# Nanobody design against a putative pterin-4-alpha-carbinolamine dehydratase

The target was a putative pterin-4-alpha-carbinolamine dehydratase from Hyphomonadaceae.

Target sequence: MMQTLTETEIKTLRALKPGWMLSEDGKSVSAKVEFDDFVEAFGFMTRVAFFAHEQDHHPEWSNVYNRVEILLSTHDADGLTERDMKLAKSIDNLLK

Starting nanobody, numbered sequentially along the chain: EVQLVESGGGLVQAGGSLRLSCVASGITIANDDLAWYRQPPGNERDWVATIDKRGTVYADSVKGRFTVSRDNAKNTLYLQMNSLEPEDTATYYCWDWPEWIWGQGTLVTVSS

In silico complex, binder last:
Amino acid sequence: MMQTLTETEIKTLRALKPGWMLSEDGKSVSAKVEFDDFVEAFGFMTRVAFFAHEQDHHPEWSNVYNRVEILLSTHDADGLTERDMKLAKSIDNLLK
Amino acid sequence: EVQLVESGGGLVQAGGSLRLSCVASGITIANDDLAWYRQPPGNERDWVATIDKRGTVYADSVKGRFTVSRDNAKNTLYLQMNSLEPEDTATYYCWDWPEWIWGQGTLVTVSS
Repeated sequence: MMQTLTETEIKTLRALKPGWMLSEDGKSVSAKVEFDDFVEAFGFMTRVAFFAHEQDHHPEWSNVYNRVEILLSTHDADGLTERDMKLAKSIDNLLK
Repeated sequence: EVQLVESGGGLVQAGGSLRLSCVASGITIANDDLAWYRQPPGNERDWVATIDKRGTVYADSVKGRFTVSRDNAKNTLYLQMNSLEPEDTATYYCWDWPEWIWGQGTLVTVSS
């Protein structure tokens, strides 16, 4: 069984771009990202999709025009795991 | 109407300090998830720091130099910036997470 992240690891994850909000129950993190237009937002989501597919770990997310909301969690572990950290690091690299 | 108004920017020499304020009207920001962003000239908007009920989190580039605080009685978010570097030159924006609202920004220029 994959272990959940420690408090220190969660703090590290939250400090990745674009800055992640921890849920009240501590089991998920969320981000909101705003782009210049729809094409830029969709392009970002497409790039994240490649990492999610490669890592076999997928975000819960939505898009309205130039805005993307992203939620990361590991349902099987009932919390945040290394899978969430890895995808968050991939997202951080895309936002630079 | 909900508005966020940043102030406190200006010209400062490297090594100096500034405190930015973000005053909210039309909403109460006590307990809201809030963030500071900055946009360097000619570049994209960068995340700087987040404050929520779990505390504050900072981007690596500002950690140890910047401190976020809030004064709920004044409905105001603050950014204390110490040990400023030329790379900190940017327009600084506050961000209200629940409402997707940006302020108009306050320019900080750090000269070497």

Every structure and binding outcome here was computed, and none was measured.

## The CDR loops at Met21 and Lys32

The first mutant changed the binder's aspartate 33 to asparagine, aspartate 52 to serine and tryptophan 97 to phenylalanine. It was predicted to bind far worse than the starting design. All three original residues had rested against the target's Met21. Asp52 had also formed a salt bridge with the target's Arg14, while Trp97 had covered Ser30, Ala31 and Lys32. The mutant could not be placed reliably, and no single substitution could be blamed.

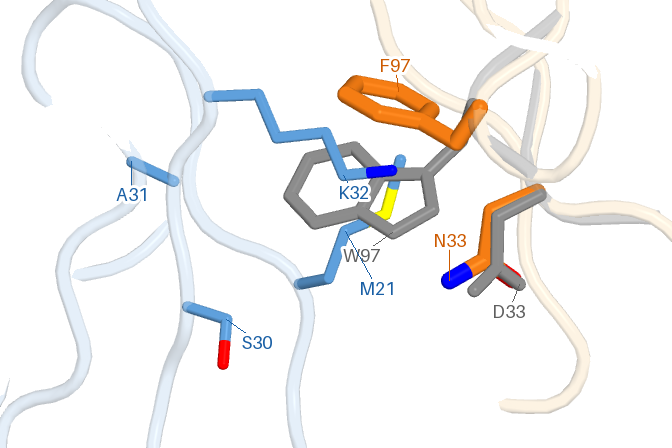
Tryptophan 97 to phenylalanine and aspartate 33 to asparagine, laid onto the earlier pose by the target's Met21, Ser30, Ala31 and Lys32, with old side chains gray, new ones orange and target residues blue. The close-ups each come from a single predicted structure, whose polar contacts are dashed; the text goes by what most predictions agree on, which may be fewer bonds.

Swapped into the starting design, tryptophan 100 to leucine severely impaired predicted binding. This CDR3 tryptophan had lain across the target's strand residues Lys32, Val33, Arg67 and Glu69. Long charged side chains have aliphatic stems that can support a flat ring, and leucine probably offered them too little surface. No dependable complex emerged.

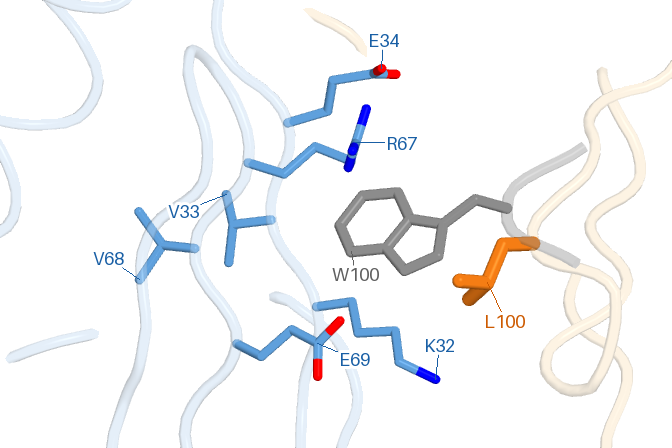
Tryptophan 100 to leucine, with the target's Lys32 to Glu34 and Arg67 to Glu69.

Introduced into the same binder, aspartate 33 to glutamate was a large improvement for predicted binding. This CDR1 position touched the target's Met21 both before and after. The substitution kept the charge and added a methylene group, but the contacts did not explain the gain. The Glu33 mutant became the incumbent.

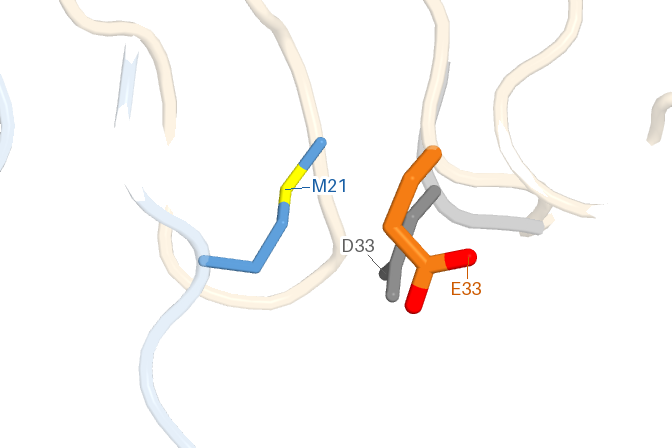
Aspartate 33 to glutamate, beside the target's Met21.

Together, glutamate 33 to valine, aspartate 52 to arginine and tryptophan 100 to glutamine were very harmful to predicted binding. The model found no convincing placement. Arginine put a positive charge where the binder had paired with the target's Arg14, and glutamine removed the ring that, in the incumbent, spanned Lys32, Val33, Glu34, Arg67 and Glu69. Either could have been costly, and the effect of valine could not be separated from theirs.

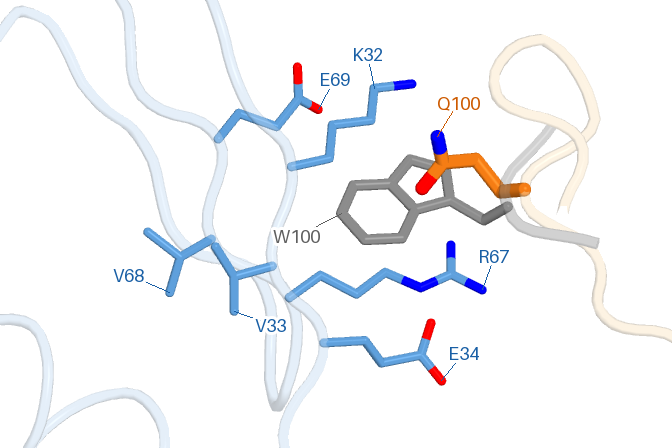
Tryptophan 100 to glutamine, laid onto the earlier pose by the target's Lys32 to Glu34 and Arg67 to Glu69.

The incumbent was next altered by glutamate 33 to serine, and its modelled grip stayed about as it was. Serine only grazed the target's Met21. The binder's Asp52 also lost contact with that methionine, while its Trp100 gained a hydrogen bond to the target's Glu34. Since a small neutral residue did about as well as glutamate, the earlier gain may have come from removing aspartate more than from adding reach. Glu33 was kept.

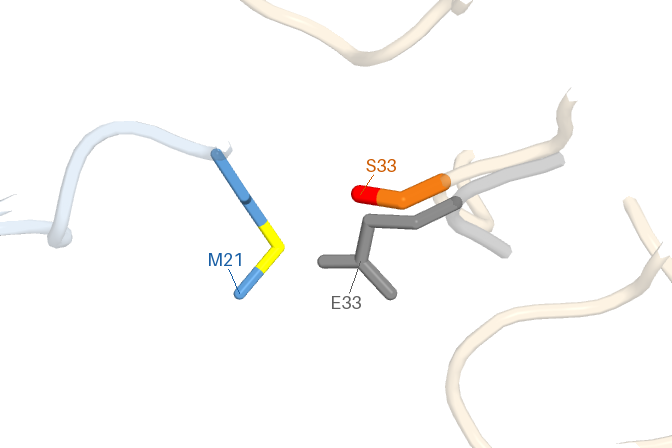
Glutamate 33 to serine, beside the target's Met21.

## CDR3 at the strands and CDR2 at Arg14

The tryptophan 100 to histidine mutant probably bound worse than the incumbent, according to the prediction. The nanobody adopted a different pose, with His100 against the target's Ala15, Pro18 and Gly19 and hydrogen bonded to the Gly19 backbone. The smaller, more polar ring apparently could not hold the strand site, and its new contacts did not make up the loss.

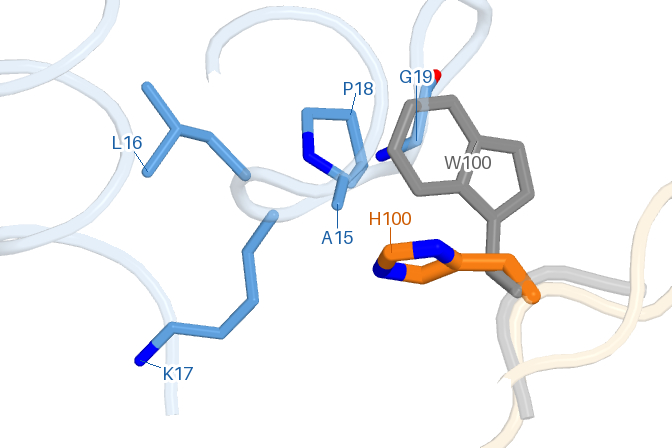
Tryptophan 100 to histidine, with the old binder laid onto the new pose by the target's Ala15 to Gly19.

Placed in the incumbent, aspartate 52 to valine sharply weakened predicted binding. The CDR2 aspartate had paired with the target's Arg14 and touched Met21. Valine could in principle have suited the methionine, but it had no charge to offer the arginine, and the complex could not be modelled with confidence. This pointed to the salt bridge as the position's main contribution.

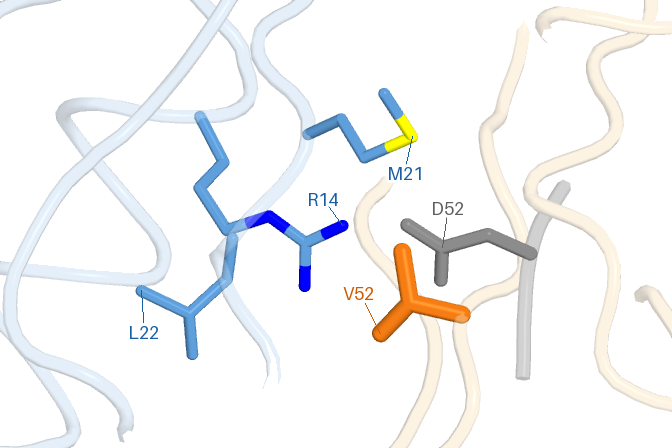
Aspartate 52 to valine, with the target's Arg14, Met21 and Leu22.

The combination of glutamate 33 to isoleucine, threonine 50 to serine and valine 57 to alanine was a major setback for predicted binding. The binder's Glu33 and Thr50 had both met the target's Met21, and its Val57 had leaned on the helix at Arg14 and Ala15. Both CDR2 substitutions trimmed nonpolar surface, while isoleucine added a branched side chain in CDR1. With no trustworthy pose, their shares of the loss remained unknown.

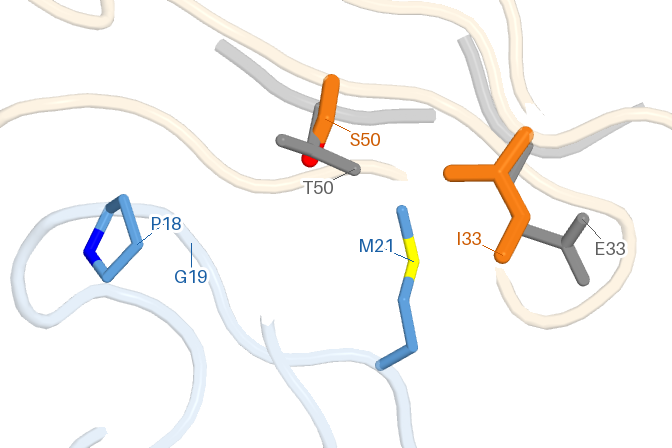
Threonine 50 to serine and glutamate 33 to isoleucine, laid onto the earlier pose by the target's Pro18, Gly19 and Met21.

Tryptophan 100 to leucine, now in the Glu33 background, was very harmful to computed binding. This time the nanobody settled in another pose, where Leu100 touched the target's Gly19 and had left the strands. Hydrophobic character alone seemed insufficient at this position.

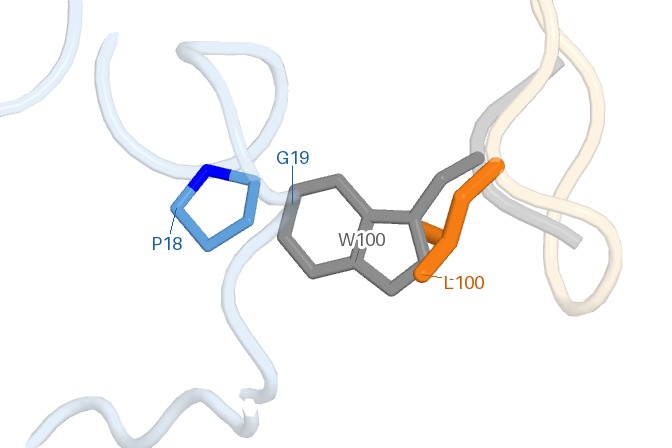
Tryptophan 100 to leucine, with the old binder laid onto the new pose by the target's Pro18 and Gly19.

When the incumbent was altered by tryptophan 100 to phenylalanine, its predicted grip loosened greatly. No reliable arrangement was found. Phenylalanine kept an aromatic face but lacked the breadth and ring NH of the indole, so it may have been unable to span the target's two neighbouring strand segments.

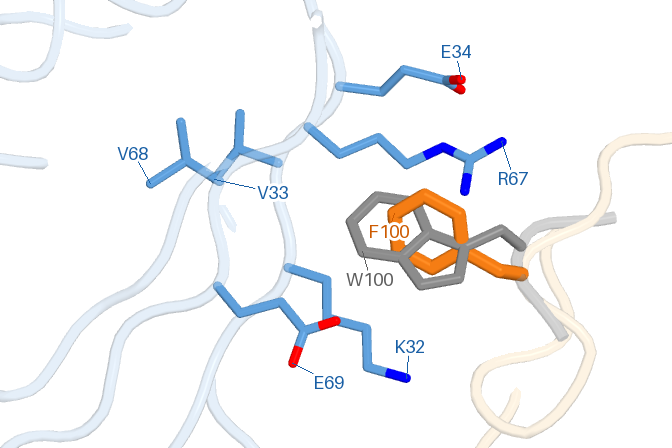
Tryptophan 100 to phenylalanine, with the target's Lys32 to Glu34 and Arg67 to Glu69.

The aspartate 52 to lysine mutant was expected to bind far worse. It too lacked a credible complex. Lysine removed the partner of the target's Arg14 and would have brought a like charge near it. Because neutral valine had also fared badly, loss of the acid could have sufficed without any repulsion.

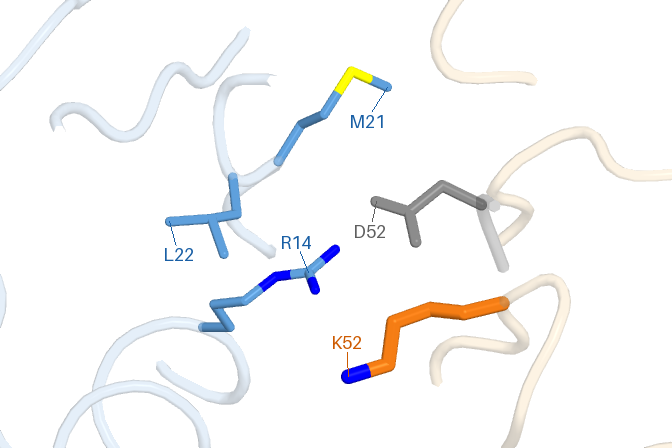
Aspartate 52 to lysine, with the target's Arg14, Met21 and Leu22.

## The Leu22 to Glu24 loop and the strand site

Swapped into the incumbent together, lysine 53 to arginine, arginine 54 to lysine and glutamate 99 to arginine boosted predicted binding. Arg53 preserved the salt bridge to the target's Glu24. Lys54 kept the contact with Leu22 and the hydrogen bond to the Glu24 backbone, and now lay against Glu24, but gave up the bond to the Ser23 backbone. The binder's Asp52 gained a hydrogen bond to the backbone of Leu22.

Position 99, in CDR3, made no lasting target contact with either side chain. A better seating of CDR2 or the added positive charge might have helped, but no substitution was tested alone. All three were carried forward in the new incumbent.

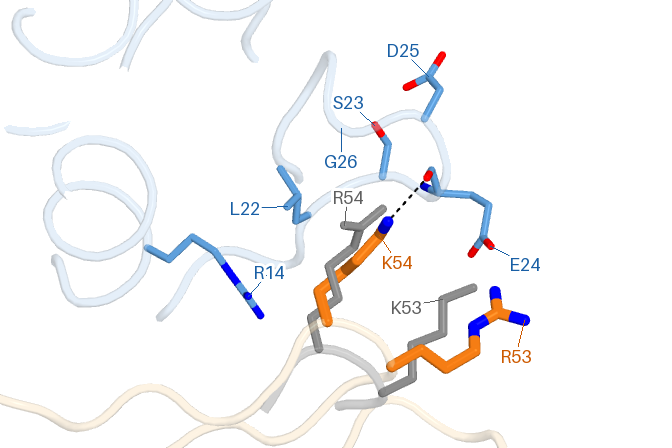
Arginine 54 to lysine and lysine 53 to arginine, with the target's Arg14 and Leu22 to Gly26.

Introducing arginine 53 to histidine, lysine 54 to glutamate and tryptophan 100 to aspartate was a severe setback for modelled binding. His53 and Glu54 both touched the target's Leu22, but the salt bridge and hydrogen bond to Glu24 were gone, and the binder's Glu33 now sat close to that like-charged residue. Asp100 traded the broad tryptophan contact for a salt bridge with Arg67.

In the framework, Trp47 lost its contact with the target's Lys17, and its hydrogen bond to the Pro18 backbone gave way to one from Tyr37. The binder's Asp52 also parted from Met21. The new ion pair evidently could not offset the combined losses.

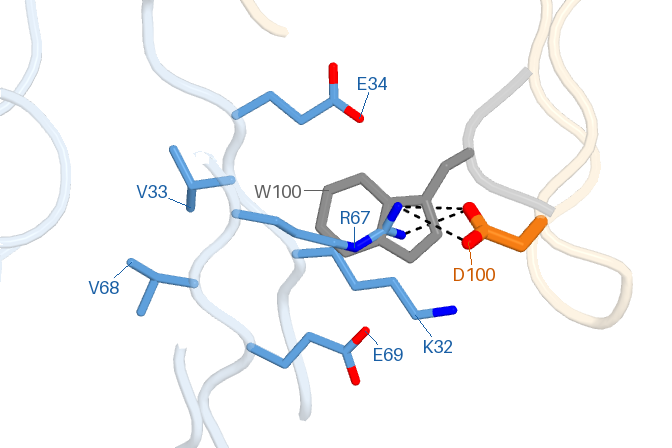
Tryptophan 100 to aspartate, with the target's Lys32 to Glu34 and Arg67 to Glu69.

For predicted binding, tyrosine 58 to isoleucine, tryptophan 95 to aspartate and tryptophan 100 to glutamate were jointly very harmful. The binder's Tyr58 had only brushed the target's Ala15, whereas both tryptophans had lain against Lys32. Acids might seem natural partners for that lysine, but they removed large nonpolar surfaces, and the target's Glu34 and Glu69 were also nearby. The mutant had no well-defined placement, and the substitutions could not be judged separately.

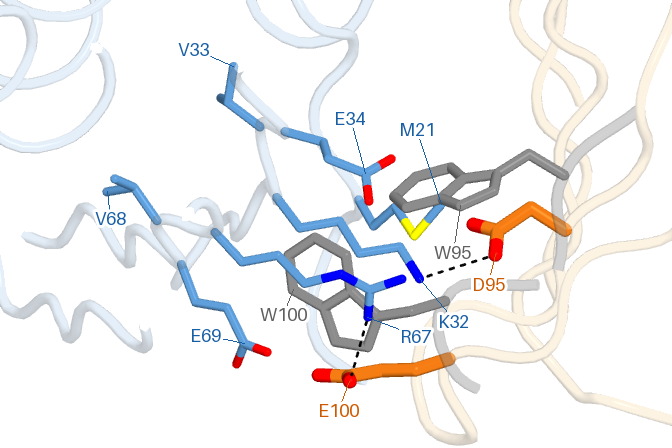
Tryptophan 100 to glutamate and tryptophan 95 to aspartate, with the target's Met21, Lys32 to Glu34 and Arg67 to Glu69.

With aspartate 52 changed to tyrosine, the computed grip became far looser. Tyrosine still touched the target's Arg14 and hydrogen bonded to it, but the salt bridge, the Met21 contact and the bond to the Leu22 backbone disappeared. The binder's Thr50 came away from Met21, and its Lys54 lost both Leu22 and the bond to the Glu24 backbone. A neutral hydrogen bond seemed a poor replacement for the ion pair, and the bulky ring may have displaced the rest of CDR2.

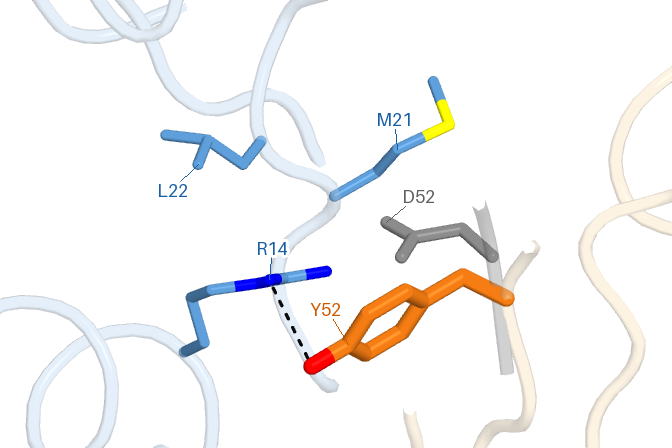
Aspartate 52 to tyrosine, with the target's Arg14, Met21 and Leu22.

## CDR3 from Met21 to Glu69

The tryptophan 100 to phenylalanine mutant of this incumbent was predicted to bind far worse. Here the ring stayed on the target's Lys32 and Arg67 but no longer reached Val33, Glu34 or Glu69. That smaller footprint supported the idea that the site needed the full width of an indole.

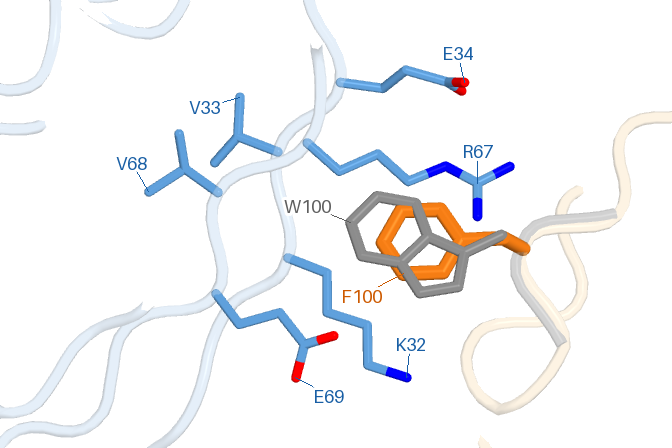
Tryptophan 100 to phenylalanine, with the target's Lys32 to Glu34 and Arg67 to Glu69.

Swapped into the incumbent, tryptophan 100 to asparagine greatly impaired expected binding. The model could not settle on a complex. Asparagine could donate a hydrogen bond, as the indole could, but it presumably covered far too little of the target's strands.

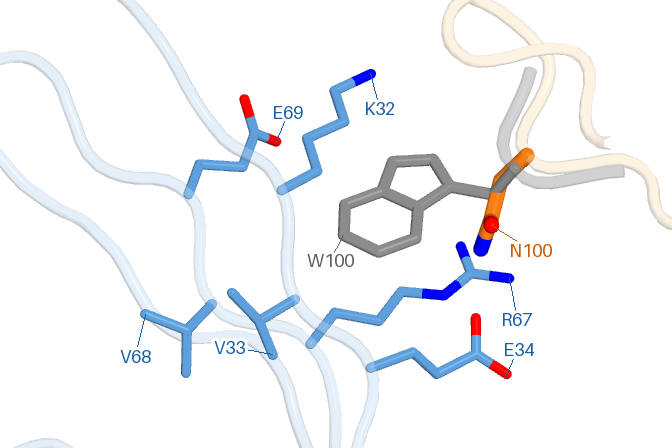
Tryptophan 100 to asparagine, laid onto the earlier pose by the target's Lys32 to Glu34 and Arg67 to Glu69.

Introduced together, lysine 54 to arginine, tryptophan 97 to tyrosine and tryptophan 100 to phenylalanine were a large setback for predicted binding. Arg54 retained the target's Leu22 and the bond to the Glu24 backbone. Tyr97 preserved most of the tryptophan's contacts and hydrogen bonded to Ser30. Phe100 met Lys32, Arg67 and Glu69 but missed Val33 and Glu34. Elsewhere, the binder's Trp47 and Asp52 lost their bonds to the backbones of Pro18 and Leu22, respectively. Phenylalanine 100 alone had already caused a large drop, so this mutant said little about the other two substitutions.

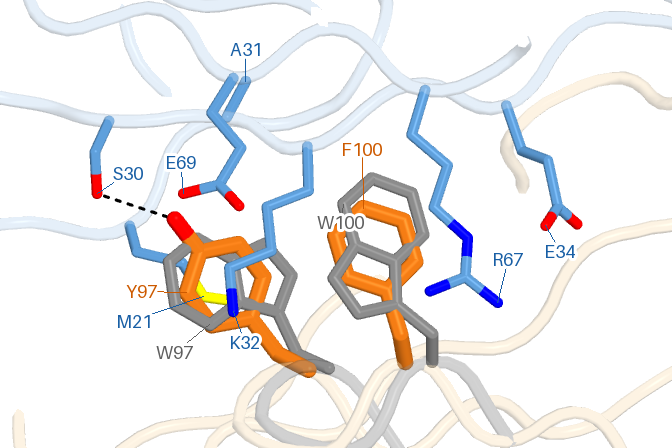
Tryptophan 97 to tyrosine and tryptophan 100 to phenylalanine, with the target's Met21, Ser30 to Lys32, Glu34, Arg67 and Glu69.

For predicted binding, tryptophan 97 to glutamine was beneficial. Glutamine kept the contact with the target's Met21, and its backbone still hydrogen bonded to Lys32, although the ring's packing against Ser30, Ala31 and Lys32 was lost. The binder's Thr50 and Asp52 left Met21, and its Pro98 lost a backbone hydrogen bond to Lys32. Meanwhile, the framework residue Asp46 gained a salt bridge with the target's Lys17. The slimmer side chain may have let the nanobody settle toward that lysine, though the contacts did not clearly account for the gain. This mutant became the incumbent.

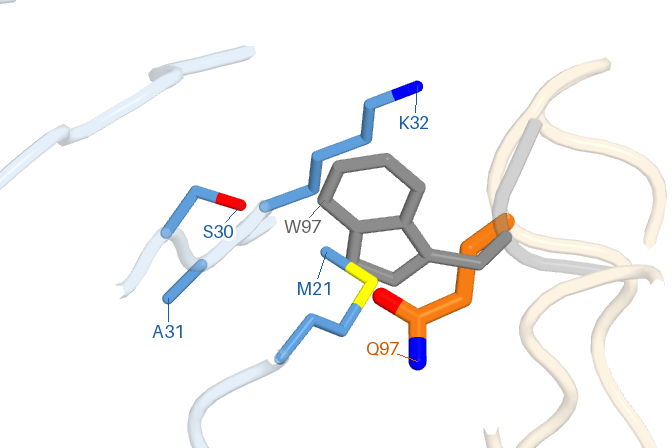
Tryptophan 97 to glutamine, with the target's Met21, Ser30, Ala31 and Lys32.

## The whole interface

The best design overall carried Glu33, Arg53, Lys54, Gln97 and Arg99. It had a confidently modelled interface and was predicted to bind far better than the starting nanobody.

Final sequence: EVQLVESGGGLVQAGGSLRLSCVASGITIANDELAWYRQPPGNERDWVATIDRKGTVYADSVKGRFTVSRDNAKNTLYLQMNSLEPEDTATYYCWDQPRWIWGQGTLVTVSS

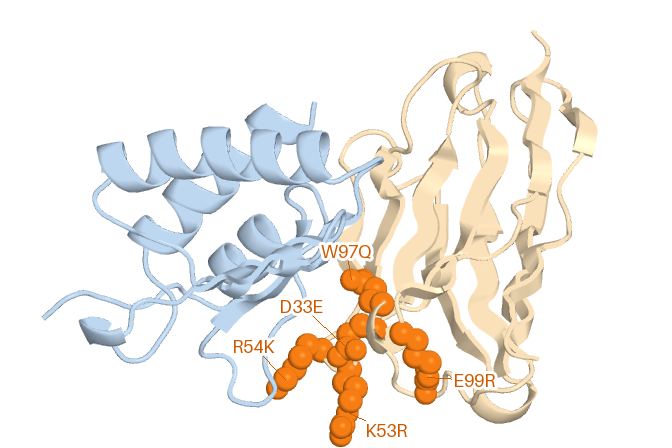
The final complex, with the target pale blue, the binder pale orange and the side chains that differ from the start as orange spheres.

## What the predictions favored

The clearest preferences were for tryptophan at binder position 100, spread over the target's Lys32, Val33, Glu34, Arg67 and Glu69, and for aspartate at 52, paired with Arg14. Every mutant that replaced either was predicted to bind worse, although glutamate at 52 was never tried.

Near the target's Met21, the predictions favored glutamate over aspartate at binder position 33, with serine about as good as glutamate. At 97 they favored glutamine over tryptophan, with the backbone bond to Lys32 preserved. Basic residues at 53 and 54 appeared to suit the loop around the target's Glu24, but Arg53, Lys54 and Arg99 were supported only as a set.

The final model also placed the binder's Trp47 over the target's Ala15 and Lys17 to Gly19, Asp46 with Lys17, Val57 on Arg14 and Ala15, Trp95 on Lys32, and Trp102 at Glu34. None of these was varied alone, so keeping them rested mainly on the modelled structure.

The predictions argued against smaller rings, aliphatic residues or polar replacements at 100, and against neutral or positive side chains at 52. They also cautioned against choosing by contacts alone, since mutants with a new salt bridge or hydrogen bond could still fare poorly, while one that gave up packing at 97 was predicted to bind better.